Q: The target is ubiquitin-related modifier 1 homolog, from a flowering plant: MLLFLLVSKLCRFSDMKLTVEFGGGLELLCNSVKIHNVNVELQSGAEKLTMKDLLSWIRTNLIKERPEMFMKGDTVRPGVLALVNDCDWELSGQLDTTLEEKDVVVFISTLHGG

The starting binder is an antibody Fv: VH: EVQLVQSGAEVKKPGSSVKVSCKASGGTFRNYLISWVRQAPGQGLEWMGVILPILGLTDYAQKFQGRVTITADESTSTAYMELSSLRSEDTAVYYCARAQLDRGISAFDYWGQGTLVTVSS VL: NFMLTQPHSVSESPGKTVTISCTRSSGSIFFDGVQWYQQRPGSAPTTVIYRNDKRPSGVPDRFSGSIDSSSNSASLTISGLKTEDEADYYCQSADYSQATMVFGGGTKLTVL

Here is the predicted structure of the unmutated complex.
């Protein structure tokens, strides 16, 4: 028990495993796949992934069509909610929110801009 | 290059103990995890336990808890696995395997050649 | 504990592609990770894939690993099959919270 726990805390990988989930119709931009288990590579020398990094990765790797329906500039389009582990990202720093292994990130489009 | 060299085959009676050695050469010993894995004749692989020699920390599979003891001697770069209260179903080839910390506890990169332990009455 | 289920045997012709599956009964195979080991008759195992899809130095790129999260399964894919690939193949995964490592039952690959 103790050695497994120790190794889990000391082990540093060059990538980070996360769950990305889409709702409110955003999944249509990703071939109707709602839940994605993703492996996101960290930038050289980085220890943590931010929401800004993740959004850039999502745009390149998961979004198959009409990226403007998900993003505006380097952030989400107005009317898209962003949650990290069920917590609105506005409470943790929006684009600067840091992510950890096994985090669950949810994007939900609403019918109205937001 | 890294090699894990194990001690020779053993024949044991039920109720006795066996101690198998695994000597690392051509690399660093202290900073690697050493696991023990066994394989009964014609059967699959079964994990027994793991040691981190630099800290002397061990974890054992629940099935073997109380019967297995894994140790290491840094001065000789050698890990040991001792299995007590032997039964005929403990007849198997016993392997040591090395894992790098940065690849996780179960990602073995080198395996020993194996040690056949035969338990017969 | 969890189980890893593999087919007992697969076969395919030289030069073709084979896929060996490994299904985990509980807990995420993607997040906990999977290793693949090759064991030729009479020999110790060797590692062909670690952490889902990574190849150790010296393993040909015709060996690849993948995960299907919807079925909680992993696959080892061997393309351009050679007769030397005939071996037993074991998947392996760990559960860090329960301090355990589990091997699949193994798959005998025959190259016809």
């Amino acid at each position: 028990m103790l050695l497994f726990l120790l190794v889990s805390k000391l082990c540093r990988f060059s990538d980070m495993k996360l769950t990305v989930e889409f709702g409110g119709g955003l999944e249509l931009l990703c071939n109707s796949v709602k839940i994605h288990n993703v492996n996101v590579e960290l930038q050289s020398g980085a220890e943590k992934l931010t929401m800004k990094d993740l959004l850039s990765w999502i745009r390149t790797n998961l979004i198959k069509e009409r990226p403007e329906m998900f993003m505006k500039g380097d952030t989400v389009r107005p009317g898209v909610l962003a949650l990290v582990n069920d917590c609105d990202w506005e409470l943790s720093g929006q684009l600067d929110t840091t992510l950890e292994e096994k985090d669950v990130v949810v994007f939900i489009s609403t019918l109205h801009g937001g | 290059e890294v090699q894990l060299v194990q001690s020779g085959a053993e024949v044991k009676k039920p109720g006795s103990s066996v101690k198998v050695s695994c000597k690392a050469s051509g690399g660093t010993f202290r900073n690697y995890l050493i696991s023990w894995v066994r394989q009964a004749p014609g059967q699959g692989l079964e994990w027994m336990g793991v040691i981190l020699p630099i800290l002397g920390l061990t974890d054992y599979a629940q099935k073997f808890q109380g019967r297995v003891t894994i140790t290491a001697d840094e001065s000789t770069s050698t890990a040991y696995m001792e299995l007590s209260s032997l039964r005929s179903e403990d007849t198997a080839v016993y392997y040591c395997a090395r894992a790098q910390l940065d690849r996780g506890i179960s990602a073995f990169d080198y395996w020993g050649q194996g040690t056949l332990v035969t338990v017969s009455s | 504990n969890f189980m890893l289920t593999q087919p007992h045997s697969v076969s395919e012709s030289p030069g073709k592609t084979v896929t060996i599956s490994c299904t985990r009964s509980s807990g995420s195979i993607f997040f906990d990770g999977v290793q693949w080991y090759q064991q030729r008759p009479g020999s110790a195992p060797t590692t062909v894939i670690y952490r889902n899809d990574k190849r150790p130095s010296g393993v040909p790129d015709r060996f690849s690993g993948s995960i299907d999260s919807s079925s909680n399964s992993a696959s080892l894919t061997i393309s351009g099959l050679k007769t030397e690939d005939e071996a037993d193949y074991y998947c392996q995964s760990a559960d860090y919270s329960q301090a355990t490592m589990v091997f699949g039952g193994g798959t005998k690959l025959t190259v016809l």

How does it sit?

A: All structures and binding effects here are computed, not measured. Binder residues carry H: (heavy) or L: (light), numbered sequentially along each chain; target residues have no prefix.

Hydrophobic side chains from both chains surround Leu3, Phe4 and Val7 on the target's N-terminal helix, while H:Asp59 hydrogen-bonds to the backbone at its start. CDR-L1 and CDR-L2 meet the strands around Asp15, Lys17 and Asn37.

Q: Do H:Gly104 to Ala and L:Phe30 to Ser push affinity up or down?

A: Down, by prediction. H:Gly104 grazes Val7, Cys11 and Phe13; L:Phe30 lies against Lys17, Asn37 and Val38. The variant cannot be placed reliably, but losing the aromatic ring or the loop's flexible glycine could be costly.

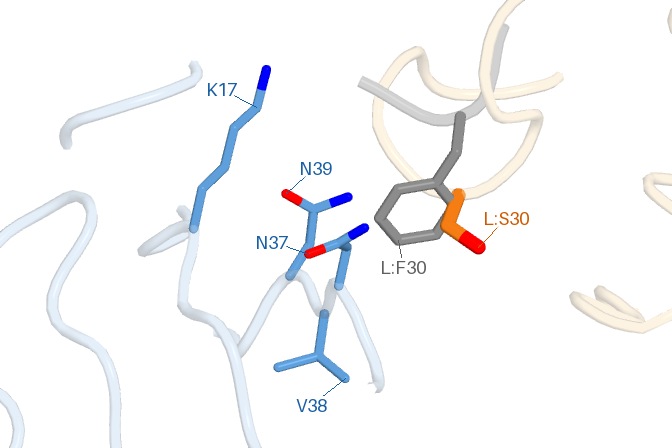
L:Phe30 to Ser, with the old side chain gray, the new one orange, and target Lys17, Asn37, Val38 and Asn39 blue. Throughout, dashed lines are the polar contacts of just the one model drawn; the discussion ignores those that don't recur across predictions.

Q: Evaluate H:Leu52 to Phe with H:Asp59 to Asn: better, worse or equivalent?

A: A worse predicted binder. In the reference, the best design so far, H:Leu52 touches Leu3 and H:Asp59 hydrogen-bonds to the backbone from Met1 to Phe4. The new arrangement is uncertain. Negative charge suits a helix's N-terminal end, so neutral asparagine may cap it less well; phenylalanine might also crowd Leu3.

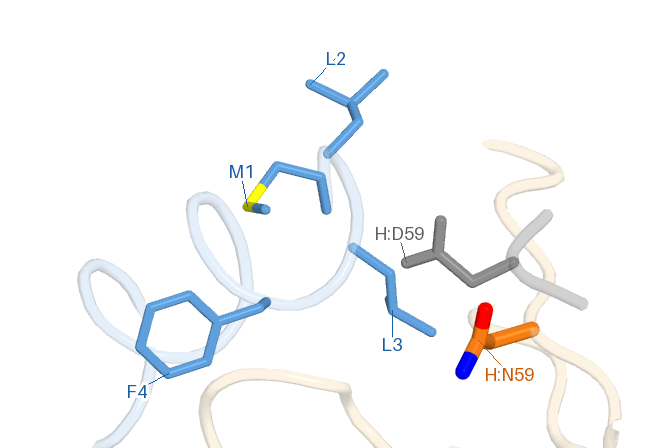
H:Asp59 to Asn, beside target Met1, Leu2, Leu3 and Phe4.

Q: How do H:Asp59 to Gly and L:Phe30 to Tyr alter the interaction?

A: The modelled interaction is diminished. No dependable structure emerges, but glycine has no side chain to cap the helix, and tyrosine's added hydroxyl may fit poorly near Lys17 and Asn37.

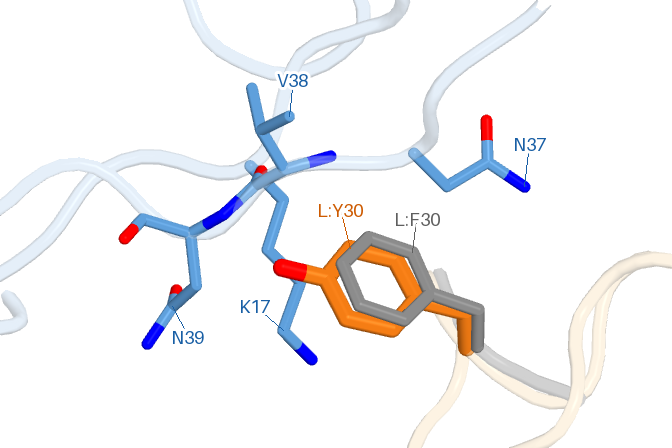
L:Phe30 to Tyr, overlaid on the reference pose near target Lys17, Asn37, Val38 and Asn39.

Q: Should H:Ile105 to Phe with L:Gly33 to Tyr bind worse than the reference?

A: Yes, it is predicted to. H:Ile105 nestles against Leu3, Phe4 and Val7, and L:Gly33 just reaches Lys17. The new contacts are unresolved; either ring could be too bulky.

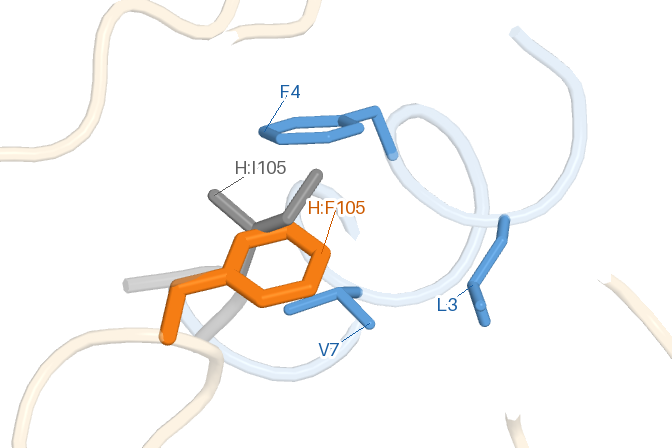
H:Ile105 to Phe, beside target Leu3, Phe4 and Val7.

Q: What are H:Arg103 to Asn and L:Phe31 to Ile likely to do to binding?

A: Diminish it, the prediction says. H:Arg103 only brushes Phe13, whereas L:Phe31 rests against Lys17, Leu18 and Lys102. Losing that broad ring seems the likelier cause, though the variant's placement is unclear.

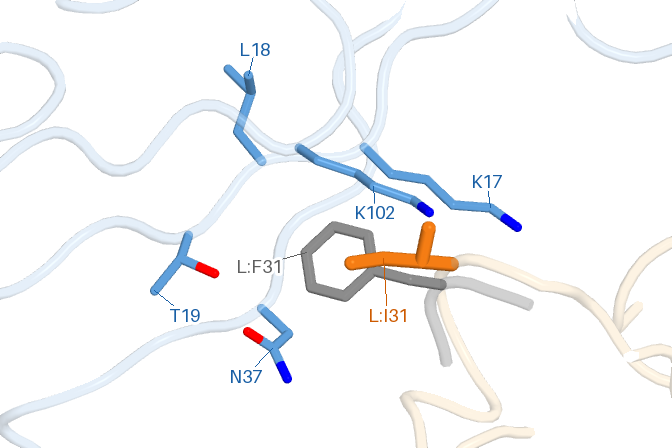
L:Phe31 to Ile, overlaid on the reference pose near target Lys17, Leu18 and Lys102.

Q: Does affinity go up or down with L:Asp95 to Ser and L:Gln98 to Leu?

A: Up, as computed, making this the reference. L:Ser95 skims Phe4 as the aspartate does, and L:Leu98 gives up a faint contact with Met1, which explains little. Elsewhere, H:Leu101 gains Leu10, and H:Asp102 settles against Arg12 with a backbone-to-backbone hydrogen bond. The CDR-L3 mutations may help indirectly by repositioning CDR-H3.

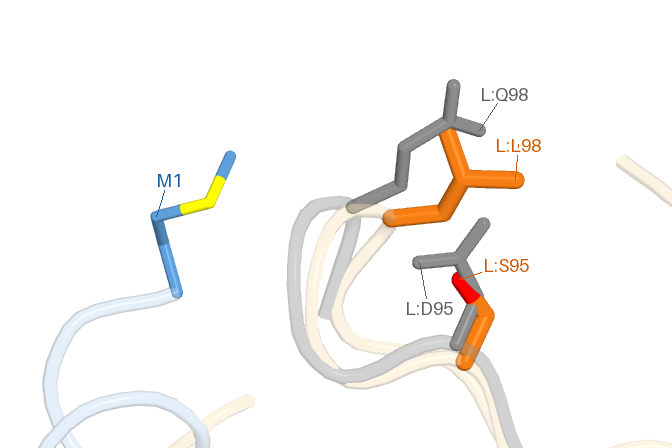
L:Asp95 to Ser and L:Gln98 to Leu, with target Met1.

Q: Is H:Leu101 to Ile with H:Asp102 to Pro better, worse or equivalent?

A: Far worse, by prediction. These positions hold the new Leu10 and Arg12 contacts, and the variant has no trustworthy placement. A beta-branched residue directly before proline may strain the loop, but this trial cannot separate the two.

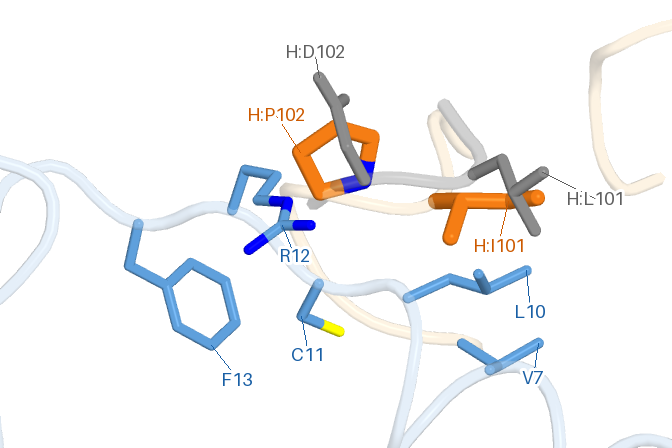
H:Leu101 to Ile and H:Asp102 to Pro, overlaid on the reference pose near target Val7, Leu10 and Arg12.

Q: How do L:Ala94 to Pro and L:Ser97 to Gly change the interaction?

A: It is predicted to weaken. The original residues only graze Phe4 and Met1, respectively, and the new geometry is uncertain, so contacts offer no explanation. Proline and glycine could reshape CDR-L3.

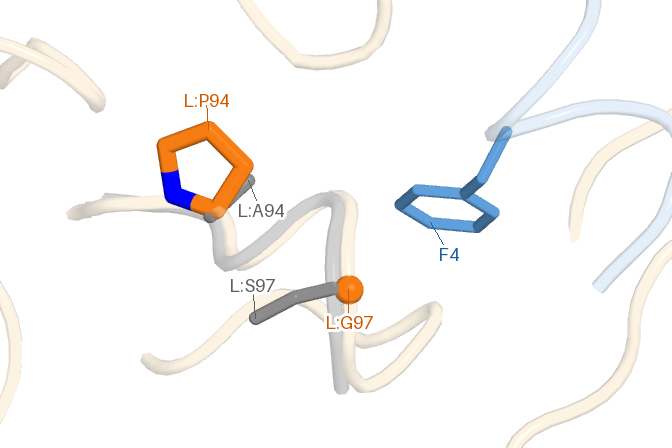
L:Ala94 to Pro and L:Ser97 to Gly, with target Phe4.

Q: Should H:Thr58 to Phe with L:Arg51 to Ile bind worse?

A: Yes, worse than the reference in the prediction. H:Phe58 stays peripheral, like the threonine. L:Arg51 touches Phe13 and Lys17 and forms salt bridges with Asp15 and Glu101; isoleucine keeps no lasting contact. The backbone hydrogen bonds from H:Asp102 to Arg12 and L:Phe30 to Lys17 also vanish. Lost charge pairing is a plausible cause.

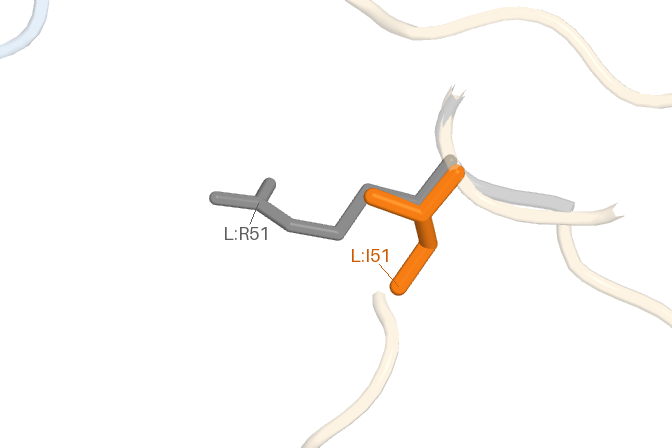
L:Arg51 to Ile, with the reference binder overlaid on the variant's pose.

Q: What should H:Leu57 to Asp and H:Arg103 to Ile do to binding?

A: They are expected to diminish it. H:Leu57 covers Leu2 and Leu3, while H:Arg103 hardly reaches Cys11 and Phe13. The variant's fit is unresolved, but a carboxylate probably suits those leucines poorly.

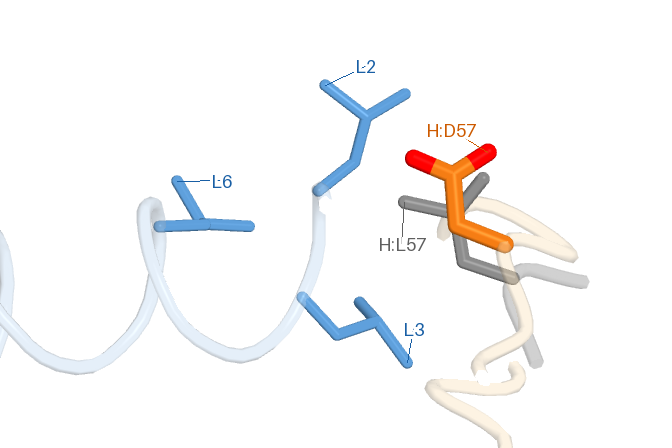
H:Leu57 to Asp, beside target Leu2, Leu3 and Leu6.

Q: Which way do H:Leu101 to Pro and L:Thr100 to Ser push affinity?

A: Down, as modelled. Proline trades leucine's hold on Leu10 for glancing contacts with Val7 and Cys11; L:Ser100, like threonine, skims Phe4. H:Asp102 loses its packing against Arg12, and L:Arg51 loses its Lys17 packing and Glu101 salt bridge. Leucine may help seat the wider interface.

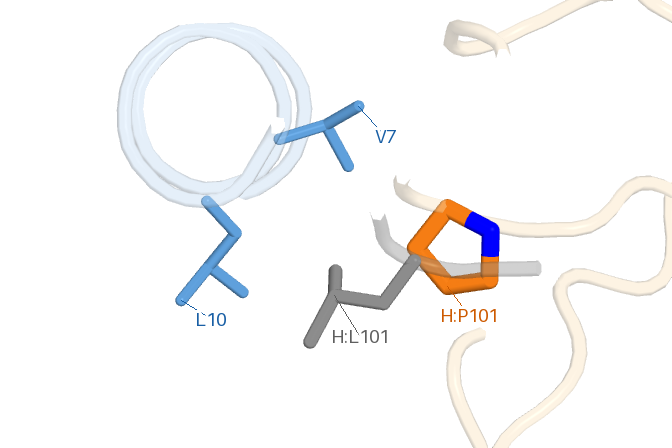
H:Leu101 to Pro, beside target Val7 and Leu10.

Q: Evaluate H:Leu57 to Ala with L:Ala99 to Tyr.

A: A worse binder, computationally. H:Ala57 keeps Leu3 but loses Leu2, while L:Tyr99 adds Leu5 to Met1 and Phe4. H:Asp59 gains a hydrogen bond to Leu2 and H:Ile105 gains Leu3, but H:Leu33 loses Leu3, H:Leu101 loses Leu10, and the Arg12 backbone bond breaks. The helix may shift, sacrificing contacts at its far end.

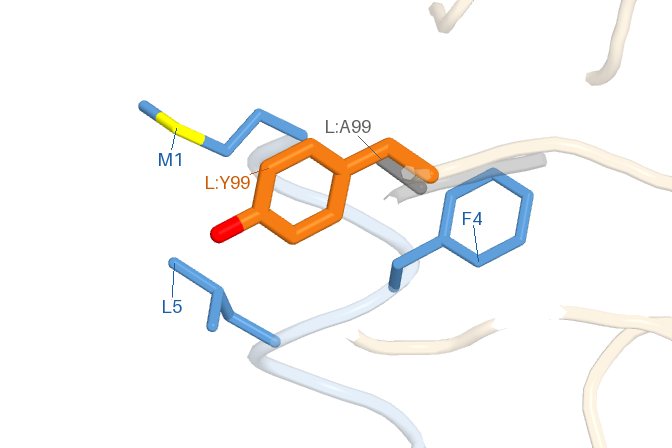
L:Ala99 to Tyr, beside target Met1, Phe4 and Leu5.

Q: How do L:Phe30 to Arg and L:Asn52 to Asp affect the interaction?

A: The predicted interaction is diminished. L:Phe30 spans Lys17 and Asn37 through Asn39, and L:Asn52 lightly touches Lys17. The new contacts are unknown, but replacing a ring with a positive charge beside Lys17 may be unfavorable.

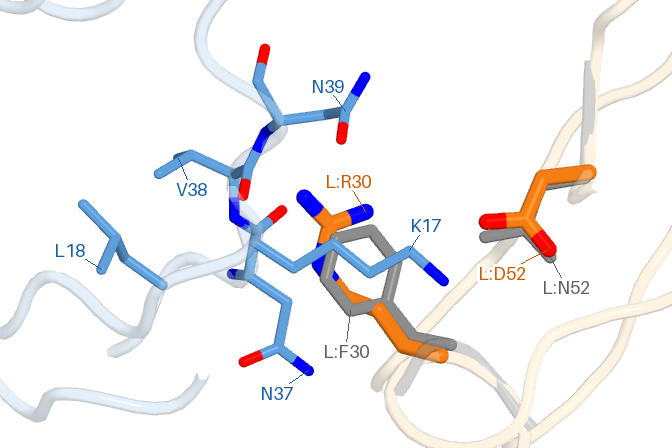
L:Phe30 to Arg and L:Asn52 to Asp, overlaid on the reference pose near target Lys17, Asn37 and Val38.

Q: Should H:Asp102 to Pro with L:Asn52 to Asp bind worse than the reference?

A: No, it is predicted to bind far better, and becomes the reference. H:Pro102 keeps the packing and backbone bond with Arg12, L:Asp52 turns a faint Lys17 contact into a salt bridge, and H:Leu101 adds Val7. Proline may steady the loop while aspartate complements the lysine, though neither is tested alone. Their earlier losses may therefore reflect their partners, H:Ile101 and L:Arg30.

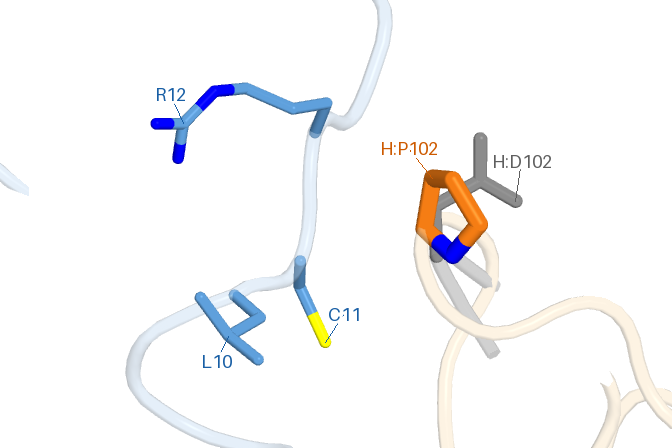
H:Asp102 to Pro, beside target Leu10, Cys11 and Arg12.

Q: What are H:Arg103 to Glu and L:Ala94 to Val likely to do?

A: Likely nothing: predicted binding is about the same, so the reference stays. H:Glu103 brushes Phe13 as arginine does, and neither L:Ala94 nor valine engages the target steadily, which may explain the tolerance.

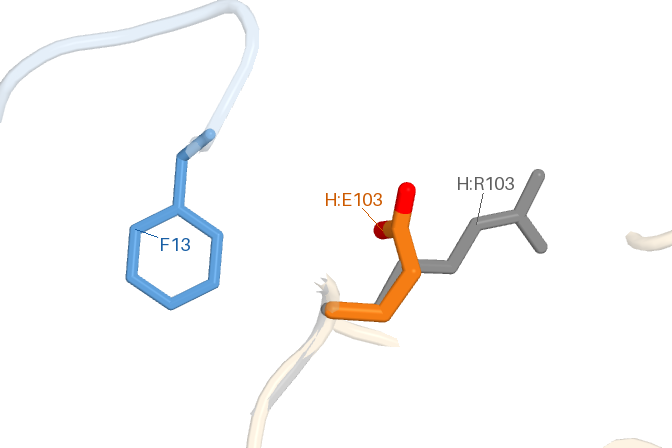
H:Arg103 to Glu, beside target Phe13.

Q: Which design is best overall?

A: The one carrying L:Asp95 to Ser, L:Gln98 to Leu, H:Asp102 to Pro and L:Asn52 to Asp: VH: EVQLVQSGAEVKKPGSSVKVSCKASGGTFRNYLISWVRQAPGQGLEWMGVILPILGLTDYAQKFQGRVTITADESTSTAYMELSSLRSEDTAVYYCARAQLPRGISAFDYWGQGTLVTVSS VL: NFMLTQPHSVSESPGKTVTISCTRSSGSIFFDGVQWYQQRPGSAPTTVIYRDDKRPSGVPDRFSGSIDSSSNSASLTISGLKTEDEADYYCQSASYSLATMVFGGGTKLTVL

It is predicted to bind far better than the start, with moderate confidence in its interface.

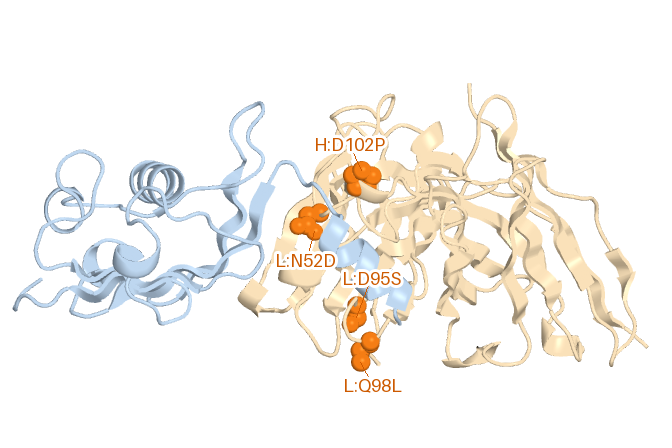
The final complex, with the target pale blue, the binder pale orange and the mutated side chains as orange spheres.

Q: What does this target want from a binder?

A: Along the helix, the predictions favor an acidic cap at H:Asp59 and hydrophobic cover from H:Leu33, H:Leu57, H:Leu101, H:Ile105 and L:Tyr96, with H:Pro102 against Arg12. At the strands, they favor aromatic L:Phe30 and L:Phe31 plus complementary charges: L:Arg51 with Asp15 and nearby Glu101, L:Lys54 with Asp15, and L:Asp52 with Lys17.

They argue against removing the cap, those rings or L:Arg51, replacing the helix-facing leucines, or adding bulk beside Leu3 and Phe4. Because every trial pairs mutations, these individual preferences remain inferences.